The target was a DUF503 domain-containing protein from bacteria, and the binder was a 72-residue helical minibinder.

Target sequence: MKVGLLRVALHVPASGSLKHKRRYLQSLKQRIRGKFNVSVAEVGSQDLWQRIDLGVAMVGGDAAYIDQVFTEVVKVIGRQADVDVLEEAREFL

Starting binder sequence: MSYAEEALKFFKKELKKYAGDPKAKKFKKAYKKFKKAHKKLQKADEGDGEYFDELAKALIEAFNYLKEIKKQ

The two are predicted to dock like this:
């Protein structure tokens, strides 16, 4: 049994307030939860209007499967027309 | 929710492994937060976004503290 953590840093250029960012963030988190059996939360940059640091965690039988799921999560994020992926990092225990 | 129960089982096993280690204080605290958040979610009639966020943050926090213990 393995636990994985995906960290994704996002730039949201159209966001003009923390309120607009938070609405976008909630919608994104709900979309990810609806498609994948993962935990997702904002893990940094909470006070920035145009940056989201997203953490995605998953437990699975092996790291290769978790890694495949994380790849699909990143694809879902990358299809969002109004964000740019700045950083991506994966860790496994 | 099977991932939360599996994560609880995994973290509980790791917590026993590092029992008495001063470096495990923060990990133990994060594990307790995760366990509490899981209980709240199980009692909810429908999934509440706030409880999912609480669960996720606690899991990630526990992951990071466990990683620090293992990094020695």
């Amino acid at each position: 049994m393995k636990v994985g953590l995906l960290r994704v840093a996002l730039h949201v250029p159209a966001s003009g307030s923390l309120k607009h960012k938070r609405r976008y963030l909630q919608s994104l988190k709900q979309r990810i939860r609806g498609k994948f059996n993962v935990s997702v939360a904002e893990v940094g940059s909470q006070d920035l209007w145009q940056r989201i640091d997203l953490g995605v965690a998953m437990v699975g039988g092996d790291a290769a499967y978790i890694d495949q799921v994380f790849t699909e999560v990143v694809k879902v994020i990358g299809r969002q027309a109004d964000v740019d992926v700045l950083e991506e990092a994966r860790e496994f225990l | 929710m099977s991932y939360a129960e599996e994560a609880l089982k995994f973290f509980k096993k790791e917590l026993k492994k590092y029992a008495g280690d001063p470096k495990a204080k923060k990990f133990k605290k994060a594990y307790k937060k995760f366990k509490k958040a899981h209980k709240k979610l199980q009692k909810a009639d429908e999934g509440d976004g706030e409880y999912f966020d609480e669960l996720a943050k606690a899991l990630i926090e526990a992951f990071n503290y466990l990683k620090e213990i293992k990094k020695q």

The starting binder laid its first and third helices across the target. On the first helix, binder Tyr3 sat by target Asn37, Val38 and Ser39, with Glu6 near Met1 and Phe10 against Val3. On the third, Phe63 covered a greasy patch around target Val3, Leu5 and Leu93, Ile60 rested nearby on Leu5, Val43 and Gly55, and Ala56 lay against Ser39 and Val40. Charge pairs flanked this core: binder Asp53 with target Lys29 and Arg33, and binder Lys67 with target Glu91.

Nothing was measured in a laboratory; the structures and the verdict on every swap were both computed. Each trial was compared with the parent, meaning the best design up to that point.

## Trial 1: Tyr3Lys and Ala7Leu

Both swaps fell on the binder's first helix. Tyr3 rested against target Asn37, Val38 and Ser39 and hydrogen-bonded to Ser39, while Ala7 only grazed target Val59.

After Tyr3Lys and Ala7Leu, the binder was predicted to show a loss in affinity relative to the parent, which was kept. The model could not place either new side chain reliably, so no new contacts can be described. Leu7 may have been too bulky for its spot near Val59, but the pair was not separated.

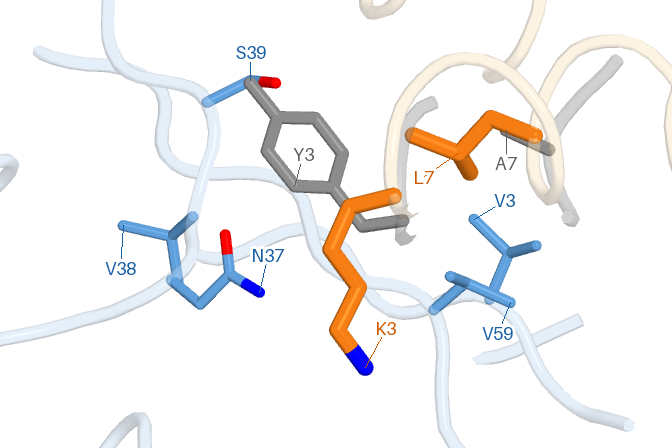
Tyr3Lys and Ala7Leu, with the old side chains in gray, the new ones in orange and target Val3, Asn37, Val38, Ser39 and Val59 in blue. Only one of the repeated predictions is pictured each time, with dashes for its possible hydrogen bonds; the description keeps to bonds found in a majority of the models.

## Trial 2: Phe63Tyr and Asn64Ile

These neighbors sat on the third helix. Phe63 covered target Val3, Gly4, Leu5, Glu91, Phe92 and Leu93, and Asn64 hydrogen-bonded to target Arg7.

With Phe63Tyr and Asn64Ile engineered in, the target was predicted to find the binder a looser partner than the parent, which stayed in place. Neither replacement settled into a trustworthy position. Tyr63 would have brought a polar hydroxyl to a largely greasy patch, a possible cause, though Asn64Ile may have contributed.

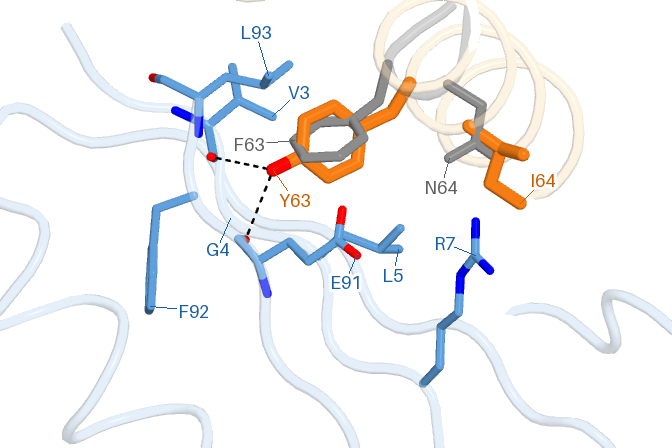
Phe63Tyr and Asn64Ile, shown with target Val3, Gly4, Leu5, Arg7, Glu91, Phe92 and Leu93.

## Trial 3: Glu6Leu and Lys67Phe

Glu6, on the first helix, lay against target Met1. Lys67, on the third, rested on target Glu91 and Leu93 and formed a salt bridge with Glu91.

With Glu6Leu and Lys67Phe in place, the binder was predicted to underperform the parent, which was retained. The new contacts were too uncertain to read. Phe67 carries no charge to pair with target Glu91, which may have mattered, but the effect of Glu6Leu cannot be set apart.

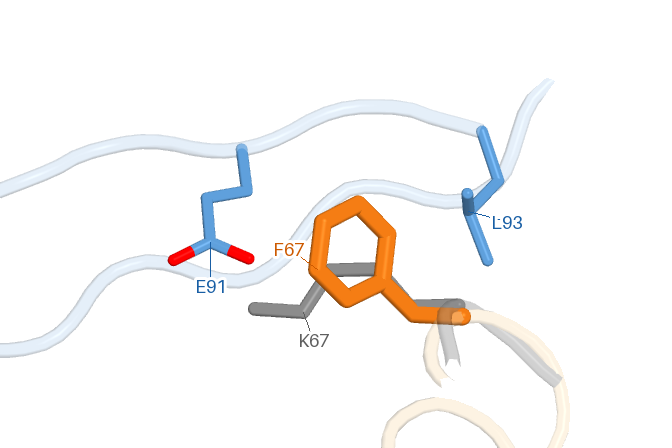
Lys67Phe laid onto the earlier design's pose, shown with target Glu91 and Leu93.

## Trial 4: Phe63Met

This swap stood alone. Phe63 still covered target Val3, Gly4, Leu5, Glu91, Phe92 and Leu93.

After Phe63Met, the binder was expected to show a loss in affinity relative to the parent, which remained unchanged. Met63 had no dependable placement. Met is greasy too, so the result hints that the aromatic ring itself was useful here, beyond simple oiliness.

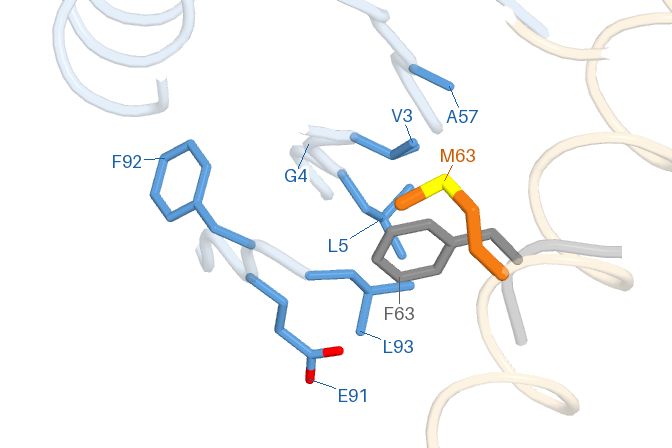
Phe63Met, shown with target Val3, Gly4, Leu5, Ala57, Glu91, Phe92 and Leu93.

## Trial 5: Glu6Asp and Gly49Glu

Glu6 lay against target Met1. Gly49, near the start of the third helix, had no lasting contact with the target.

With Glu6Asp and Gly49Glu engineered in, the target was predicted to find the binder a far tighter partner, and this design became the parent. Asp6 kept the contact with Met1, while Glu49 formed salt bridges with target Lys29 and Arg33. Elsewhere, binder Phe10 gained target Leu93 and binder Leu59 gained target Ala57. The new acid facing two basic residues is the likelier source of the gain, although the swaps were not tested apart.

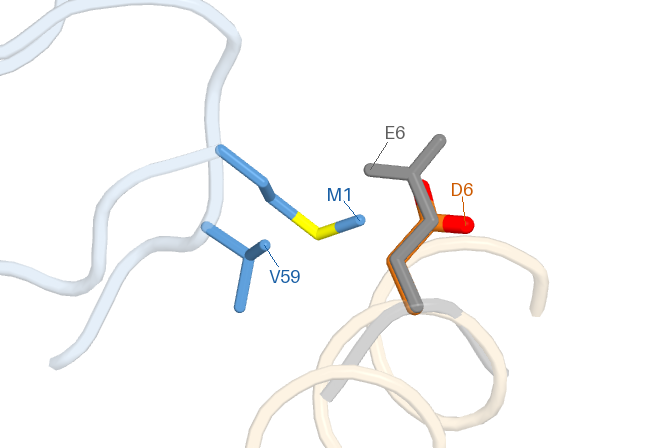
Glu6Asp, shown with target Met1 and Val59.

## Trial 6: Tyr3Asn

In the new parent, Tyr3 again rested on target Asn37, Val38 and Ser39, with a hydrogen bond to Ser39.

With Tyr3Asn in place, the binder was predicted to outperform the parent, and it was carried forward. The Asn3 side chain hydrogen-bonded to target Ser39 and to the backbone of Ala57 and Val59, while the binder's own backbone at this position bonded to Asn37. Contact with Asn37 and Val38 persisted. Binder Glu49 also reached target Gln26, though Phe10 lost Leu93 and Phe63 lost Phe92. The small polar side chain probably suited the exposed backbone of this strand better than the large ring did.

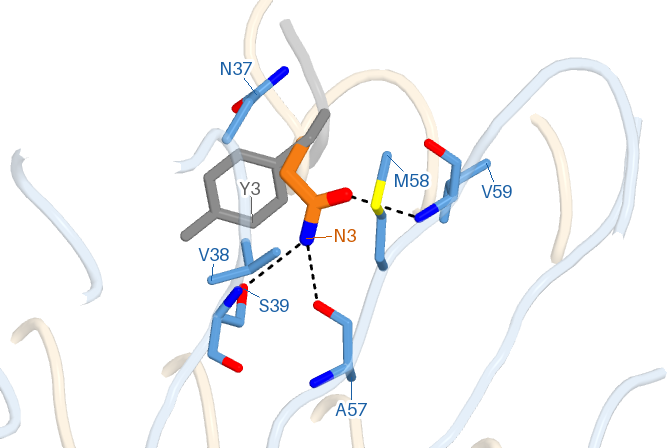
Tyr3Asn, shown with target Asn37, Val38, Ser39, Ala57, Met58 and Val59.

## Trial 7: Asn3Leu and Gly47Lys

Asn3 held the hydrogen bonds just described. Gly47, in the loop before the third helix, did not touch the target.

After Asn3Leu and Gly47Lys, the binder was predicted to show parity in affinity with the parent, which was kept. Leu3 gave up the hydrogen bonds and rested on target Asn37, Val38 and Val59; Lys47 still touched nothing. Binder Phe10 recovered Leu93 and Phe63 recovered Phe92. Greasy contact may have made up for the lost polar bonds.

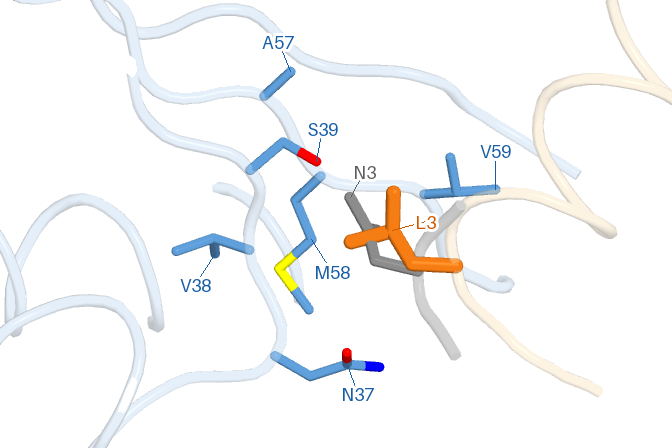
Asn3Leu, shown with target Asn37, Val38, Ser39, Ala57, Met58 and Val59.

## Trial 8: Ala56Leu and Leu66Lys

Both positions were on the third helix. Ala56 lay close against target Ser39, Val40 and Ala41, and Leu66 touched target Leu93.

With Ala56Leu and Leu66Lys engineered in, the target was predicted to find the binder a far looser partner, and the parent stood. Neither new side chain could be located with confidence. Leu56 needs more room than Ala and may have crowded the strand, but Lys66, a charge beside greasy Leu93, could share the blame.

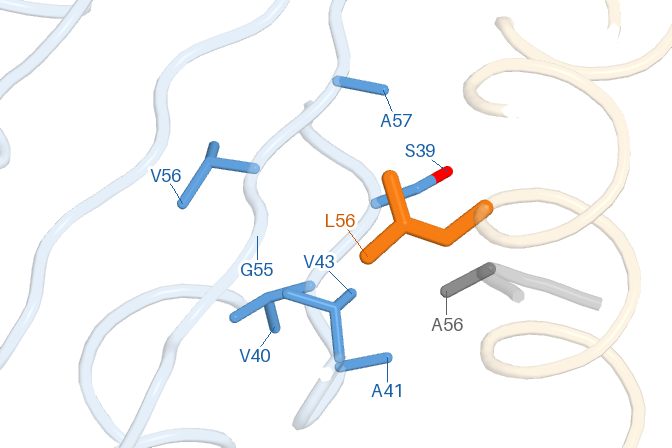
Ala56Leu, shown with target Ser39, Val40, Ala41, Val43, Gly55, Val56 and Ala57.

## Trial 9: Phe10Thr and Ala56Leu

Here the swap at 56 came with a different partner. Phe10, on the first helix, covered target Met1, Lys2 and Val3; Ala56 had the same three neighbors as before.

With Phe10Thr and Ala56Leu in place, the binder was predicted to underperform the parent by a wide margin, so the parent was retained. Again the modelled placement was unreliable. Crowding at 56 would fit both this trial and the last, yet the loss of the Phe10 ring is an equally open explanation.

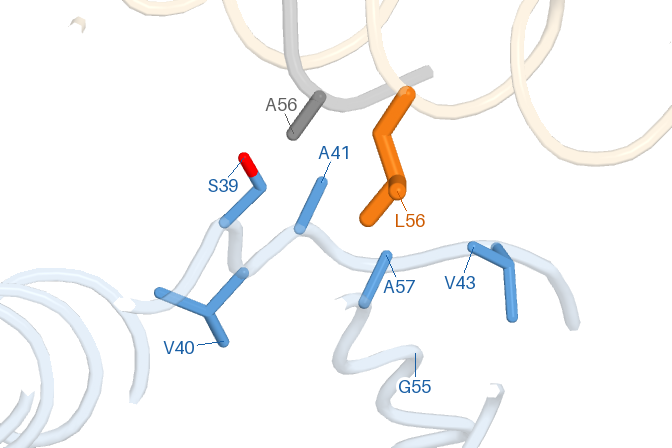
Ala56Leu, shown with target Ser39, Val40, Ala41, Val43, Gly55 and Ala57.

## Trial 10: Lys12Gly

Lys12 sat on the first helix, out of reach of the target.

After Lys12Gly, the binder was predicted to show parity in affinity with the parent, which did not change. Gly12 made no contact either, and a position remote from the interface would be expected to have little direct effect.

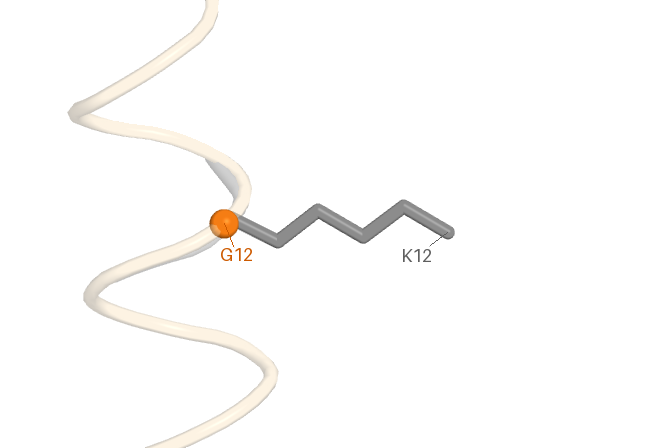
Lys12Gly, with no target residue close enough to be drawn.

## Trial 11: Asn64Asp

In this parent, Asn64 no longer bonded to target Arg7 and only brushed Leu5.

With Asn64Asp engineered in, the target was predicted to find the binder an unchanged partner, and the parent was kept. Asp64 formed a salt bridge with target Arg7 but also came near the like charge of target Glu91. Binder Lys67 now lay close to Arg7, another like-charged pair, while Phe10 gained Leu93. The new attraction was probably offset by the repulsion around it.

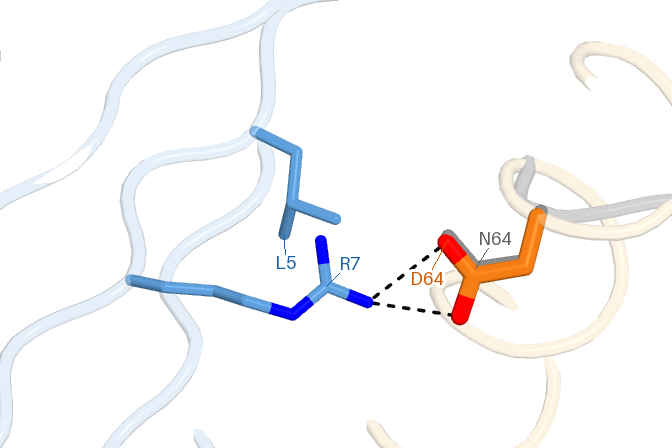
Asn64Asp, shown with target Leu5 and Arg7.

## Trial 12: Leu59Phe and Tyr65Val

Leu59, on the third helix, rested on target Ala57. Tyr65, on the same helix, had no durable contact.

With Leu59Phe and Tyr65Val in place, the binder was predicted to outperform the parent, and it became the new one. Phe59 spread over target Val3, Ala57 and Met58, while Val65 still touched nothing. Binder Ala7 and Phe10 both gained Val59, and Lys70 gained Leu93. Asn3 lost Val38 and its bonds to Ser39 and the backbone of Ala57. The broader greasy cover from Phe59 is the likely reason, but Tyr65Val was never tested alone.

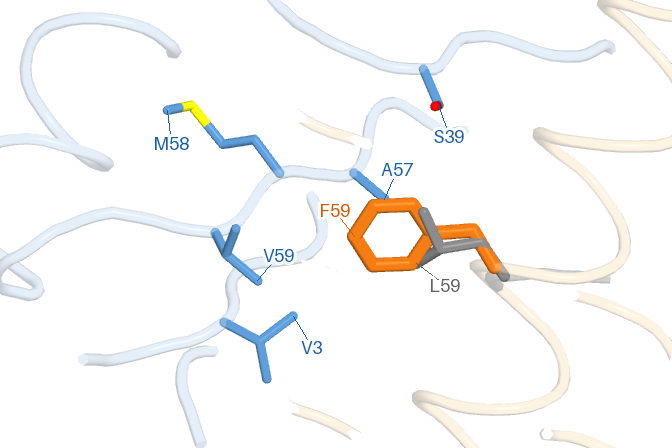
Leu59Phe, shown with target Val3, Ser39, Ala57, Met58 and Val59.

## Trial 13: Ala7Gly and Phe52Leu

Ala7 now lay against target Val59, and Phe52, on the third helix, against target Arg33.

After Ala7Gly and Phe52Leu, the binder was predicted to show parity in affinity with the parent, which stayed. Gly7 kept only a faint touch on Val59, while Leu52 still rested on Arg33. Asn3 regained Val38 and its bonds to Ser39 and the Ala57 backbone, but lost Met58; Phe10 lost Val59, and Glu49 lost its salt bridge with Lys29. These gains and losses may roughly have cancelled.

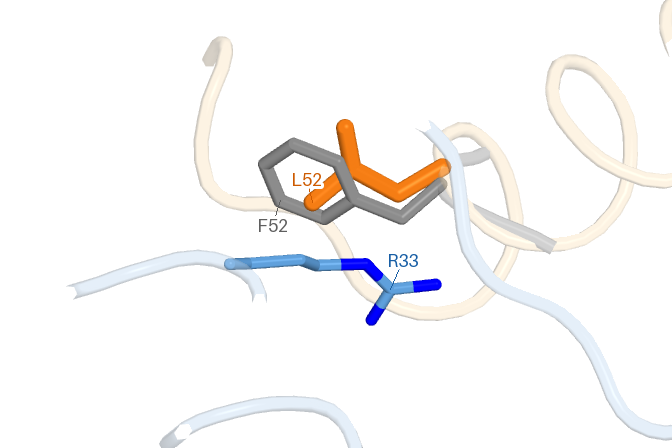
Phe52Leu, shown with target Arg33.

## Trial 14: Asp53Asn and Phe59Trp

Asp53 formed a salt bridge with target Lys29, and Phe59 covered target Val3, Ala57 and Met58.

With Asp53Asn and Phe59Trp engineered in, the target was predicted to find the binder a looser partner, and the parent was retained. Asn53 kept a hydrogen bond to Lys29 but not the charge pairing. Trp59 touched the same three residues as Phe59. Nearby, Asn3 lost Met58, and Phe10 lost Lys2 and Val59. The weaker pairing at 53 may have contributed, but the larger ring at 59 cannot be ruled out.

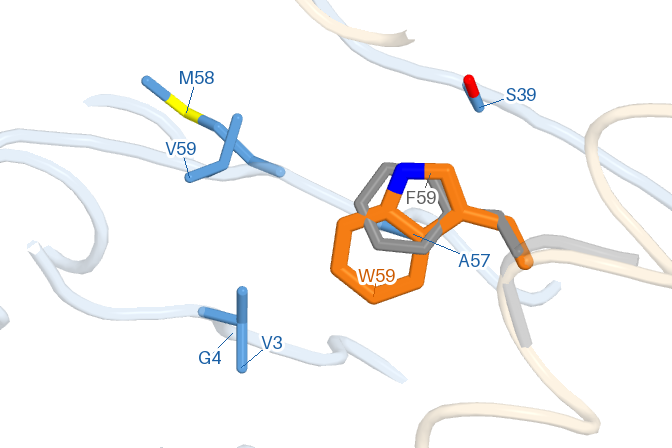
Phe59Trp, shown with target Val3, Gly4, Ser39, Ala57, Met58 and Val59.

## Trial 15: Asp53Gln and Leu66Tyr

Asp53 again started from its salt bridge with target Lys29, and Leu66 from its contact with target Leu93.

With Asp53Gln and Leu66Tyr in place, the binder was predicted to match the parent, which was kept. Gln53 hydrogen-bonded to Lys29 and to the backbone of Glu42, and rested on Ala41 and Glu42. Tyr66 touched both Val3 and Leu93. Binder Phe11 gained Val3, while Phe10 lost Lys2, Lys57 lost Ala41 and Lys70 lost Leu93. The extra contacts of the longer Gln53 may have offset its missing charge.

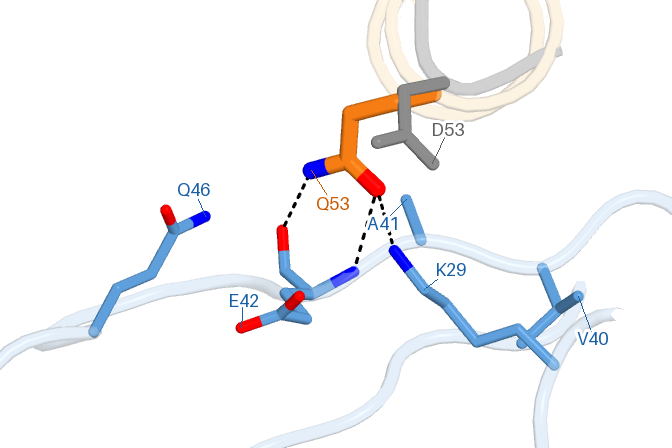
Asp53Gln, shown with target Lys29, Val40, Ala41, Glu42 and Gln46.

## Trial 16: Ala7Ser and Lys67Val

Ala7 lay against target Val59. Lys67 rested on target Glu91 and Leu93, with its salt bridge to Glu91.

After Ala7Ser and Lys67Val, the binder was predicted to show a loss in affinity relative to the parent, which was unchanged. Ser7 kept Val59, and Val67 kept Glu91 and Leu93 but not the salt bridge. Binder Asn64 gained a hydrogen bond to Arg7. The missing charge pair is the plainest candidate, though Ala7Ser may have played a part.

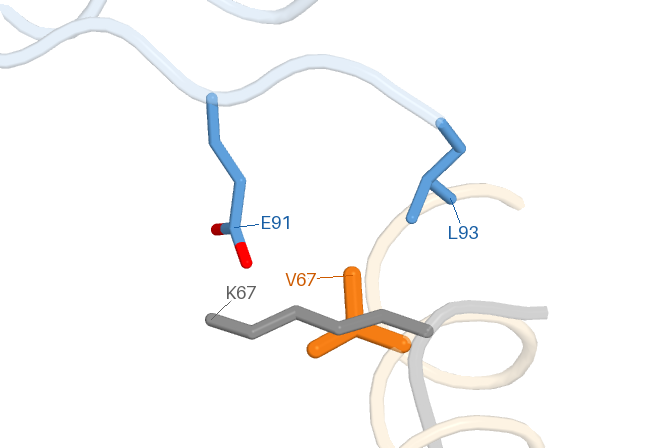
Lys67Val, shown with target Glu91 and Leu93.

## Trial 17: Asp53Ile and Phe63Ser

Asp53 held its salt bridge with target Lys29, and Phe63 covered target Val3, Gly4, Leu5, Glu91 and Leu93.

With Asp53Ile and Phe63Ser engineered in, the target was predicted to find the binder a far looser partner, and the parent stood. Ile53 and Ser63 both lost lasting contact with the target. Phe10 also lost Val59, and Glu49 lost both salt bridges. Small, polar Ser63 could not replace the greasy cover of Phe63, a probable cause, but Asp53Ile removed a charge pair at the same time.

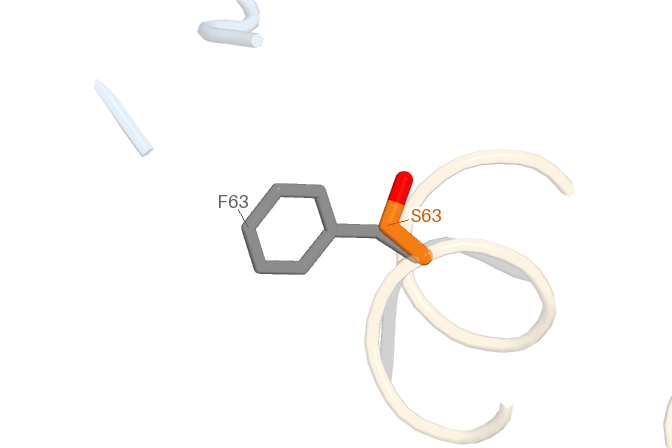
Phe63Ser, with the old binder laid onto the new pose and no target residue close enough to be drawn.

## The best design

The overall best was the design from trial 12, predicted to bind far more strongly than the start. It carried Tyr3Asn, Glu6Asp, Gly49Glu, Leu59Phe and Tyr65Val.

Final binder sequence: MSNAEDALKFFKKELKKYAGDPKAKKFKKAYKKFKKAHKKLQKADEGDEEYFDELAKAFIEAFNVLKEIKKQ

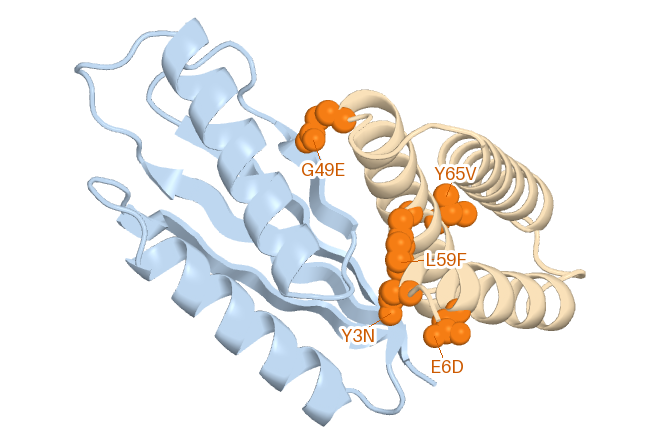
The whole final complex, with the target in pale blue, the binder in pale orange and the side chains that differ from the start as orange spheres.

## What this target wants from a binder

The predictions favored a greasy core with charges matched at its edges. Position 63 was the clearest anchor: Phe was preferred over Met in a lone swap, and Tyr and Ser also fared worse, though each came with a partner. Phe59 appeared to extend that core, while Trp59 brought no visible extra contact. Phe10 is best kept, although its replacement was tested only beside Ala56Leu. At 56, a small Ala looks prudent, since both pairs containing Leu56 fell sharply.

Around the core, an acid at 49 suits target Lys29 and Arg33, and Asp53 supports it; Gln53 was tolerated in a pair, Asn53 and Ile53 were not. Lys67 suits target Glu91, as both pairs that removed its charge did worse. At position 3, Asn was favored over Tyr, and Leu was an acceptable alternative.

The advice is therefore to avoid bulk at 56, lost charge at 67 and anything but Phe at 63. Positions 12 and 47, away from the target, appeared free to vary.